An antibody approaching this site has to satisfy charges of both signs on one small surface. Acidic side chains line the helices, while the neighbouring strands and loop mix basic, polar and nonpolar groups. The target is a cullin neddylation domain-containing protein from Rotaria sordida, and the binder is an antibody Fv, numbered sequentially along each chain.

Target: MVIQAPIVRIMKDRETFKHELLIQEVIKQLSSRFEPKISVIEGCIDILIEKECLQRNPKETDVLFYLG

Starting design: VH: QVQLQESGPGLVKPSETLSLTCTVSGGSISISVYLWGWIRQPPGKGLEWIGSIYGTDDTDYNPSLKSRVTISVDTSKNQFSLKMNSMTAADTAVYYCARGQPTRLYGSPSSYSLHVNYWGQGTLVTVSS VL: QSALTQPPSVSGAPGQRVAISCTGSSANLGERNLVHWYQQLPRTAPKLLIYGNDRRPSGVPDRFSGSQSGTSASLVITGLQPEDEADYFCQSYDKSRRRLVFGTGTKVTVL

A model of the two together, with the target as the first chain:
């Protein structure tokens, strides 16, 4: 599945971004081809956090940071 | 891969201060996006959260321990530390350093939780009477 | 009582299913609280087994599953194996008090 790549691109460009806005932007960028399920996008975000590519703000957990 | 290692004395006299250090390897503590903490486990018993720190000065402590606990960060050494005053026999435990990970519910972005994704191997601290 | 309540022990034969309950109050295990689970093998540090009620980190076998409903959560182990003999702790976060709350722990014995 190719959902991790657009997540990384969006977050690399923005450096910090709200979780909901990230999901909306991923859906927007993929919508011409298919409608990704929100649960799949959320699972990809969890994988990227586990890989330490992203991290949540401990004080504002709806904010994500790009770590690299 | 991030690894955490506790160091400090294994034996402390009653009324004295415990000082433990956690050395972080495979990652940097200097990025203020991580949450770091201490958890202890008396022998044969359960886990008790002691406290955590975000960045260099944003601390939360277990209220039952708050009056005698300080957690601090030394970014130049990639370490964070626990000081606990007035030790008693009841404080005998394995002490773990830990890294916390914010968690949230699917479809509910304003929810907040916290789990521990990395644990040190633990160090036994005995308080002799 | 500030801890989450777990049974002290559960047991099962190899291949069987066991379930471990974790019960709290509405403040520390309510409608919007998430439950996390740790496995502690003998003489080792705990390790993350389940986070966010039902999510498995990489490397955790799918015979481990979690769920949450009301003020109660459950860890289920199917296809029980000898290496699953360990202590299991649930954990939640009390947002209003900003503290981590651990369960009392459950020893799983493989018969």
């Amino acid at each position: 599945m190719v959902i991790q790549a657009p997540i990384v691109r969006i977050m690399k460009d923005r450096e910090t971004f709200k979780h909901e806005l990230l999901i909306q932007e991923v859906i927007k960028q993929l919508s011409s081809r298919f409608e990704p399920k929100i649960s799949v996008i959320e699972g990809c975000i969890d994988i990227l956090i586990e890989k330490e590519c992203l991290q949540r703000n401990p004080k504002e957990t709806d904010v994500l940071f790009y770590l690299g | 891969q991030v690894q955490l290692q506790e160091s400090g004395p294994g034996l402390v006299k009653p009324s004295e201060t415990l000082s433990l250090t956690c050395t972080v390897s495979g990652g940097s503590i200097s990025i203020s996006v991580y949450l770091w903490g201490w958890i202890r486990q008396p022998p044969g018993k359960g886990l008790e959260w002691i406290g955590s720190i975000y960045g260099t000065d944003d601390t939360d402590y277990n209220p039952s321990l708050k009056s005698r606990v300080t957690i601090s960060v030394d970014t130049s050494k990639n370490q964070f530390s626990l000081k606990m005053n007035s030790m008693t026999a009841a404080d005998t435990a394995v002490y773990y350093c830990a890294r916390g990970q914010p968690t949230r519910l699917y479809g509910s972005p304003s929810s907040y939780s916290l789990h521990v994704n990395y644990w040190g191997q633990g160090t036994l601290v005995t308080v002799s009477s | 009582q500030s801890a989450l309540t777990q049974p002290p022990s559960v047991s099962g034969a190899p291949g069987q299913r066991v379930a471990i309950s974790c019960t709290g109050s509405s403040a520390n295990l309510g409608e919007r609280n998430l439950v996390h689970w740790y496995q502690q093998l003998p003489r080792t540090a705990p390790k993350l087994l389940i986070y966010g009620n039902d999510r498995r980190p990489s490397g955790v076998p799918d015979r481990f599953s979690g769920s949450q409903s009301g003020t109660s959560a459950s860890l289920v182990i199917t296809g029980l194996q000898p290496e699953d003999e360990a202590d299991y702790f649930c954990q939640s976060y009390d947002k209003s008090r900003r503290r981590l709350v651990f369960g009392t722990g459950t020893k799983v014995t493989v018969l």

Nothing here is measured in a lab; structures and outcomes alike are computed predictions. Each round makes one mutation in the current lead, which at first is the starting design.

Given heavy-chain L114Y, the antibody is predicted to bind much worse. Leu114, in CDR-H3, has no steady contact with the target, yet with tyrosine there the complex cannot be placed reliably. The contacts offer no explanation, and leucine stays.

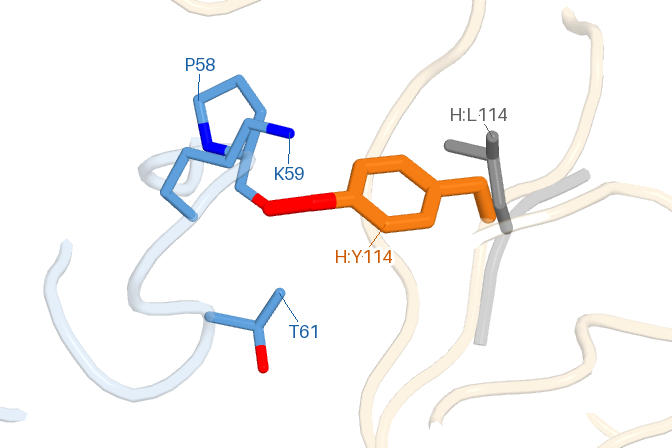
Heavy-chain L114Y near target Pro58, Lys59 and Thr61, with the old side chain gray, the new one orange and target residues blue. These views use one predicted model apiece and draw its polar contacts as dashes; some don't hold up in repeat predictions, and the text doesn't count them.

The light-chain S58D variant is expected to bind far less strongly. Ser58, in CDR-L2, hydrogen-bonds to target Glu50 through both backbone and side chain. Aspartate would set a negative charge against that carboxylate, a plausible reason why no dependable pose emerges.

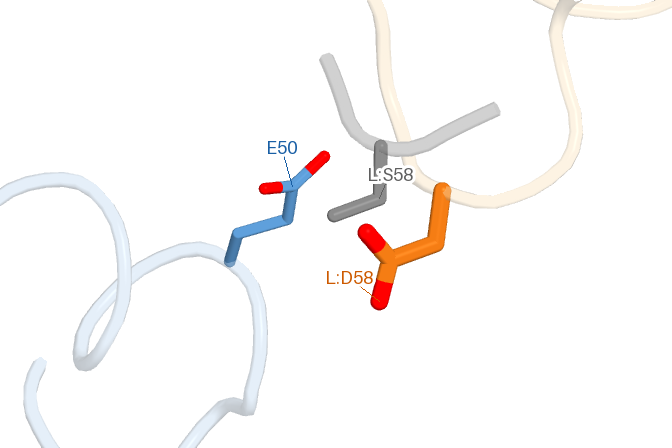
Light-chain S58D beside target Glu50.

With heavy-chain Y106R, we would expect diminished binding. Tyr106, in CDR-H3, rests against target Glu42 and hydrogen-bonds to Asp46. Arginine looks a natural partner for these acids, but it makes no lasting contact, even as heavy-chain Arg104 gains a salt bridge to Glu42. Perhaps a ring holds its polar group in place better than a flexible chain can.

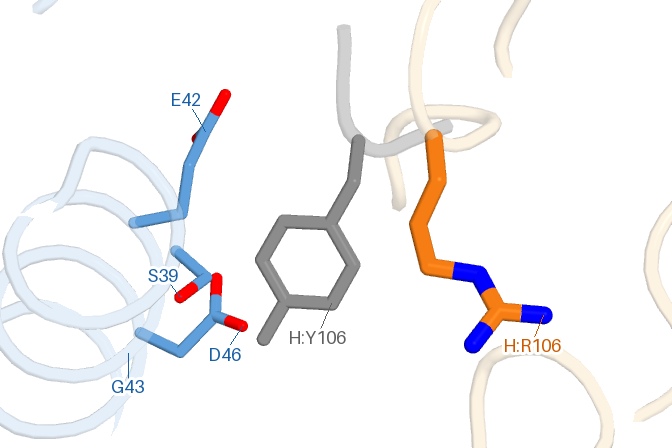
Heavy-chain Y106R with target Ser39, Glu42, Gly43 and Asp46.

The predicted effect of light-chain R55N is to weaken binding sharply. Arg55, in CDR-L2, forms a salt bridge with target Asp46. Asparagine has neither the charge nor the reach, and the pose becomes uncertain, which suggests that this bridge helps anchor the light chain.

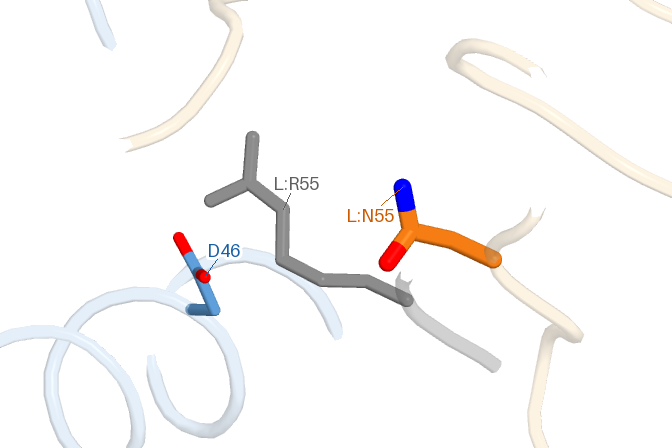
Light-chain R55N beside target Asp46.

With heavy-chain P102K, binding is expected to fall far below that of the current lead. Pro102, in CDR-H3, lies against target Arg56 and Pro58, and the lysine variant finds no convincing way to dock. It may suffer both from a looser backbone and from a positive charge next to Arg56.

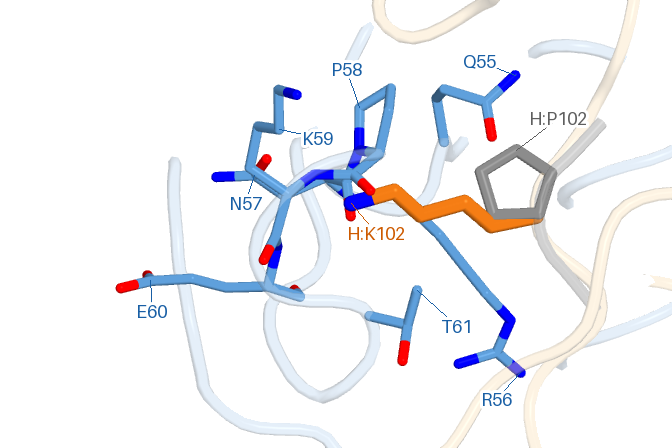
Heavy-chain P102K, laid onto the earlier design's pose, with the target stretch from Gln55 to Thr61.

If the antibody carries heavy-chain H115Y, it is predicted to bind better. Neither histidine nor tyrosine at this CDR-H3 position keeps in touch with the target. Elsewhere, heavy-chain Gln101 now packs against target Gln55, and heavy-chain Arg104 bridges to Glu42. Tyrosine may support the loop from within, although the same gains accompanied Y106R and cannot be the whole explanation. This variant becomes the current lead.

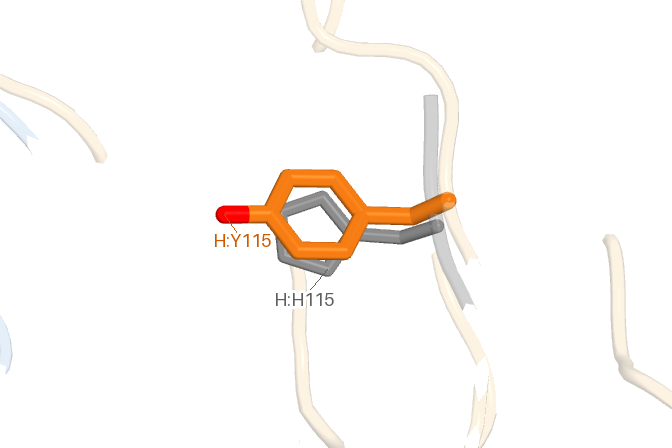
Heavy-chain H115Y, with no target residue close enough to draw.

The heavy-chain Y34F variant is predicted to bind less strongly. Tyr34, in CDR-H1, leans on target Gln55 and hydrogen-bonds to Glu52. Phenylalanine keeps the packing but lacks the hydroxyl. Heavy-chain Tyr118 picks up a bond to Glu52, apparently too little to compensate, while the Gln101 packing and a light-chain Ser58 bond to Glu50 are lost.

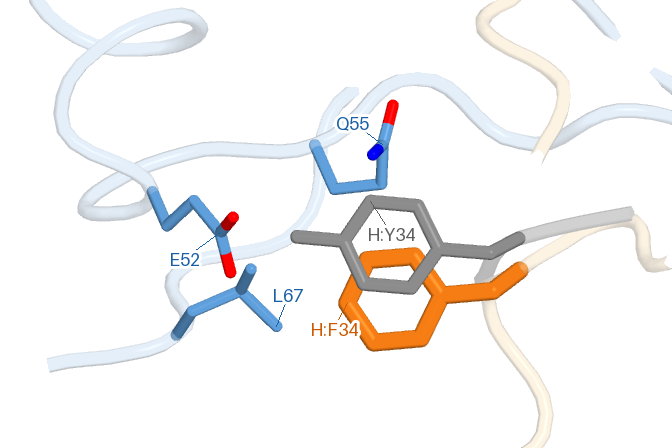
Heavy-chain Y34F with target Glu52, Gln55 and Leu67.

Given heavy-chain L35M, the prediction is for reduced binding. Leu35, in CDR-H1, sits against target Pro58, which methionine only grazes. Heavy-chain Val33 also loses its packing with target Leu67, and Gln101 its packing with Gln55, though Tyr34 gains a hydrogen bond there. The branched leucine seems the better fit to the proline ring.

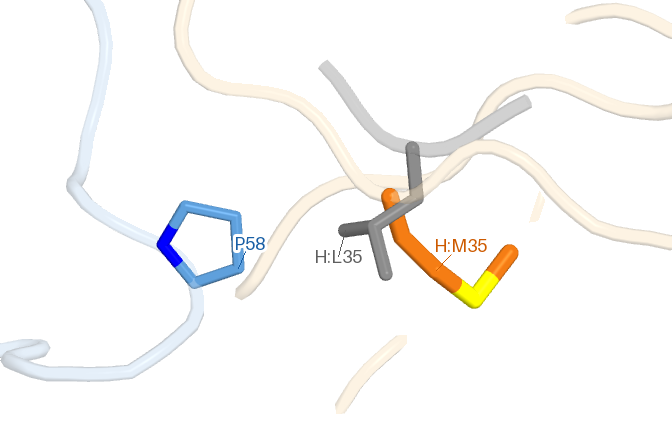
Heavy-chain L35M beside target Pro58.

What light-chain S58N does in the model is weaken binding greatly. Asparagine keeps the backbone hydrogen bond to target Glu50 but loses serine's side-chain bond, despite new contacts from light-chain Tyr51 to Glu50 and Arg55 to Asp46. Since this neutral replacement fares badly too, size may matter here as well as charge.

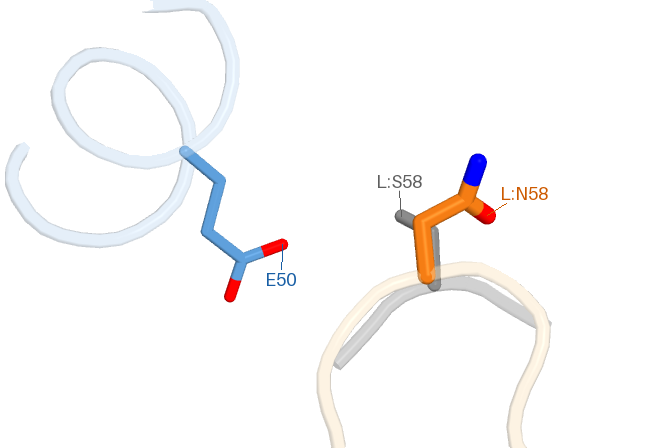
Light-chain S58N beside target Glu50.

For heavy-chain Y106V, binding is expected to drop well below the current lead's. Valine still touches target Glu42 but gives up both the packing and the hydrogen bond to Asp46. The heavy-chain Arg104 bridge to Glu42 and a light-chain Ser58 bond to Glu50 also go. A short hydrocarbon apparently cannot serve this acidic helix.

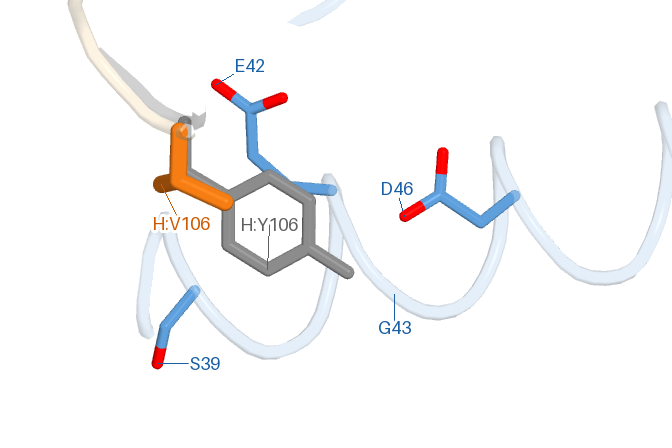
Heavy-chain Y106V with target Ser39, Glu42, Gly43 and Asp46.

Given heavy-chain Y106H instead, the antibody is predicted to bind about as well as the current lead. Histidine preserves the packing on target Glu42 and the hydrogen bond to Asp46. Elsewhere contacts are traded: light-chain Tyr51 replaces the Ser58 side chain at Glu50, and heavy-chain Tyr112 releases the backbone of target Pro58. Alongside arginine and valine, this points to a need for a ring that can donate a hydrogen bond. Tyrosine is retained.

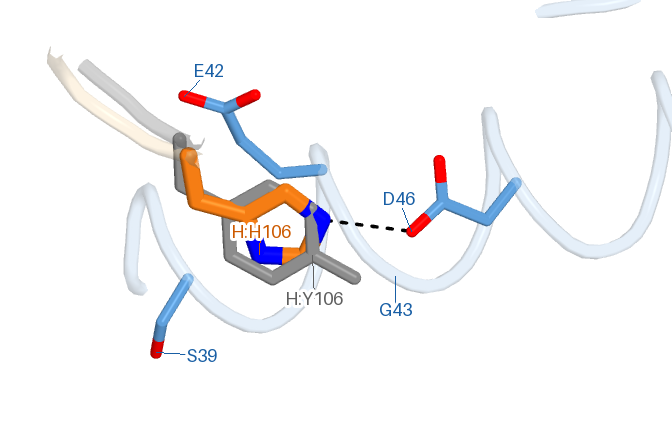
Heavy-chain Y106H with target Ser39, Glu42, Gly43 and Asp46.

The heavy-chain Y54W variant is computed to bind more weakly. Tyr54, in CDR-H2, covers target Pro58 and Lys59, whereas tryptophan meets only Pro58. Heavy-chain Leu35 comes off Pro58 and Val33 off Leu67, as though the larger ring were pushing the neighbouring loop away.

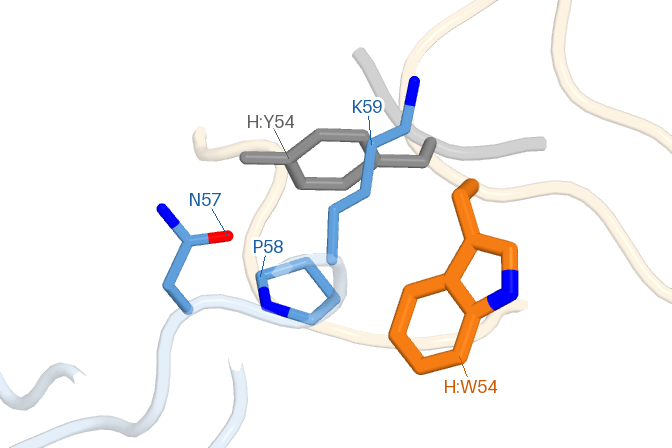
Heavy-chain Y54W with target Asn57, Pro58 and Lys59.

With heavy-chain T103E, we would expect severely diminished binding. Thr103, in CDR-H3, just brushes target Arg56. Glutamate forms a salt bridge with that arginine but also lands near target Asp46. Heavy-chain Tyr106 loses its bond to Asp46 and picks up packing with Ile38, while Arg104 loses Glu42. The repulsion and rearrangement seem to cost more than the new bridge earns.

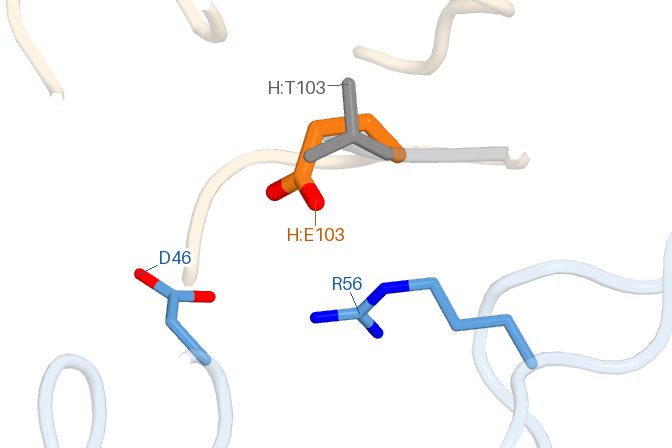
Heavy-chain T103E with target Asp46 and Arg56.

The predicted effect of heavy-chain D58E is to leave binding much as it is. Either acid at this CDR-H2 position forms a salt bridge with target Lys59, whose flexible side chain can presumably accommodate the extra length. The current lead keeps aspartate.

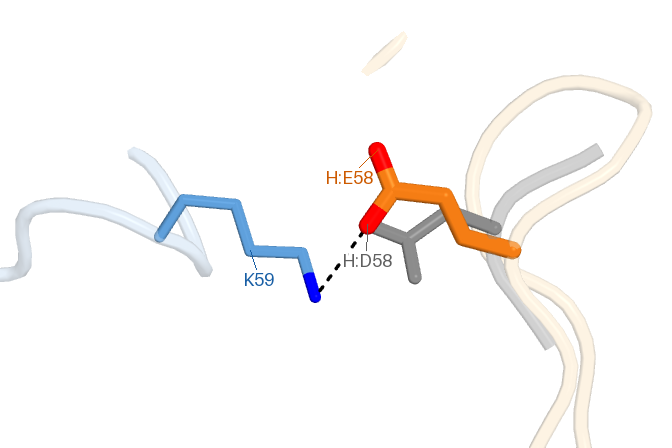
Heavy-chain D58E beside target Lys59.

With heavy-chain R104W, binding is expected to decrease steeply. Arg104, in CDR-H3, hydrogen-bonds to target His19, packs against His19 and Arg56, and bridges to Glu20 and Glu42. Tryptophan removes the like charge near Arg56, but it cannot form those salt bridges, and no reliable pose remains. The pairing with the acids probably outweighs that repulsion.

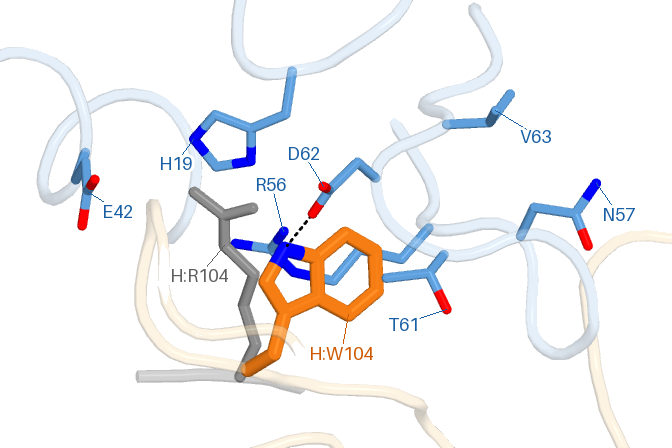
Heavy-chain R104W among target residues including His19, Glu42 and Arg56.

If heavy-chain L114Y is now added to the lead carrying H115Y, the antibody is expected to bind better. Where leucine made no steady contact, tyrosine lies against target Pro58 and hydrogen-bonds to its backbone. Heavy-chain Tyr112 gives up that same bond, and light-chain Ser58 loses its side-chain bond to Glu50. The only difference from the first round is Tyr115, which may shape the loop so that its neighbour can reach the proline. The double mutant becomes the current lead.

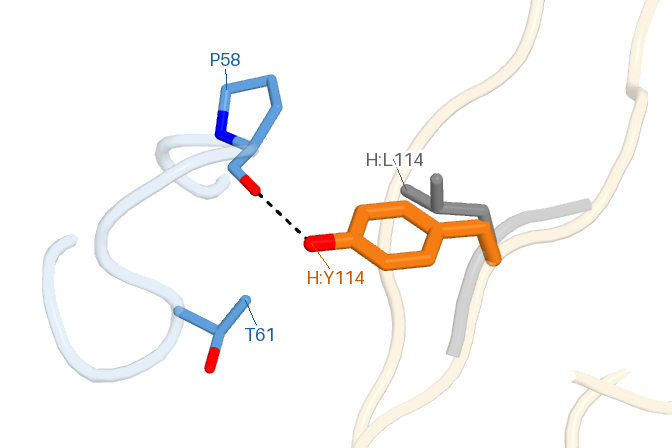
Heavy-chain L114Y with target Pro58 and Thr61.

In this background, the heavy-chain L35M variant is predicted to bind far less strongly. Methionine loses leucine's contact with target Pro58 altogether. Heavy-chain Val33 shifts to touch Pro58 and bond to Gln55 through its backbone, abandoning its packing with Gln55, Phe65 and Leu67. Once again, leucine appears to keep CDR-H1 seated.

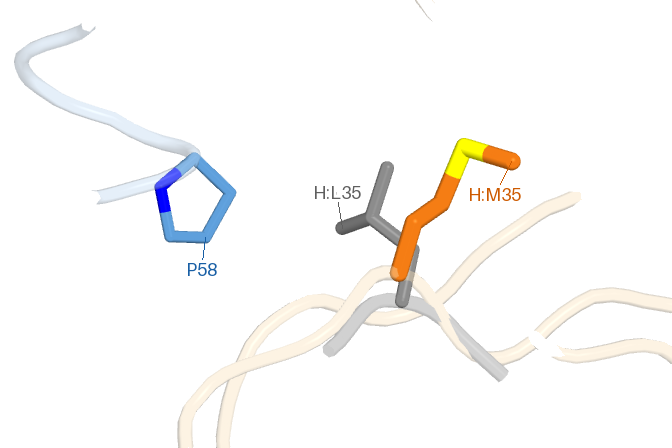
Heavy-chain L35M next to target Pro58.

The best design overall carries heavy-chain H115Y and L114Y. It has a confidently modelled interface and is predicted to bind much better than the starting design.

Final design: VH: QVQLQESGPGLVKPSETLSLTCTVSGGSISISVYLWGWIRQPPGKGLEWIGSIYGTDDTDYNPSLKSRVTISVDTSKNQFSLKMNSMTAADTAVYYCARGQPTRLYGSPSSYSYYVNYWGQGTLVTVSS VL: QSALTQPPSVSGAPGQRVAISCTGSSANLGERNLVHWYQQLPRTAPKLLIYGNDRRPSGVPDRFSGSQSGTSASLVITGLQPEDEADYFCQSYDKSRRRLVFGTGTKVTVL

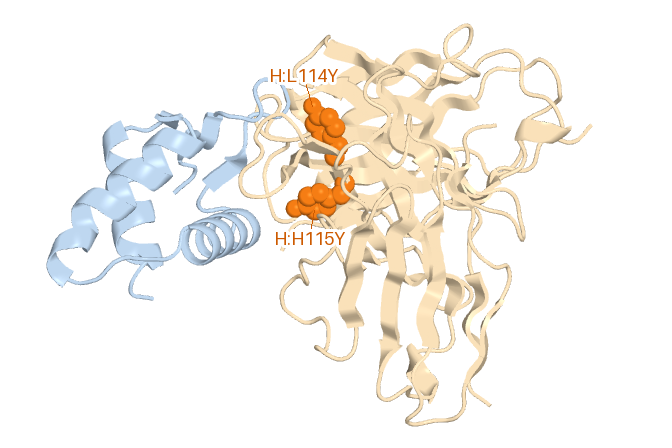
The whole final complex, with the target pale blue, the antibody pale orange and the side chains that differ from the start as orange spheres.

On the target's acidic helices, the predictions favor well-placed positive charges and hydrogen-bond donors. That means arginine at heavy-chain 104 for Glu20 and Glu42, arginine at light-chain 55 for Asp46, and tyrosine or histidine at heavy-chain 106 for Glu42 and Asp46. Target Glu50 suits a small serine at light-chain 58, and Glu52 pairs with heavy-chain Arg99 and the hydroxyl of Tyr34.

Around target Pro58, they favor close packing by heavy-chain Leu35, Tyr54, Pro102 and Tyr114, the last only with Tyr115 beside it. Heavy-chain Val33 covers target Gln55, Phe65 and Leu67, and either acid at heavy-chain 58 serves Lys59. They disfavor new acids near target Asp46 or Glu50, a larger residue at light-chain 58, and the loss of either arginine facing the helices. On the heavy chain, they also argue against arginine or valine at 106, and against replacing the snug residues around target Pro58 with longer or bulkier ones such as Met35, Trp54 or Lys102.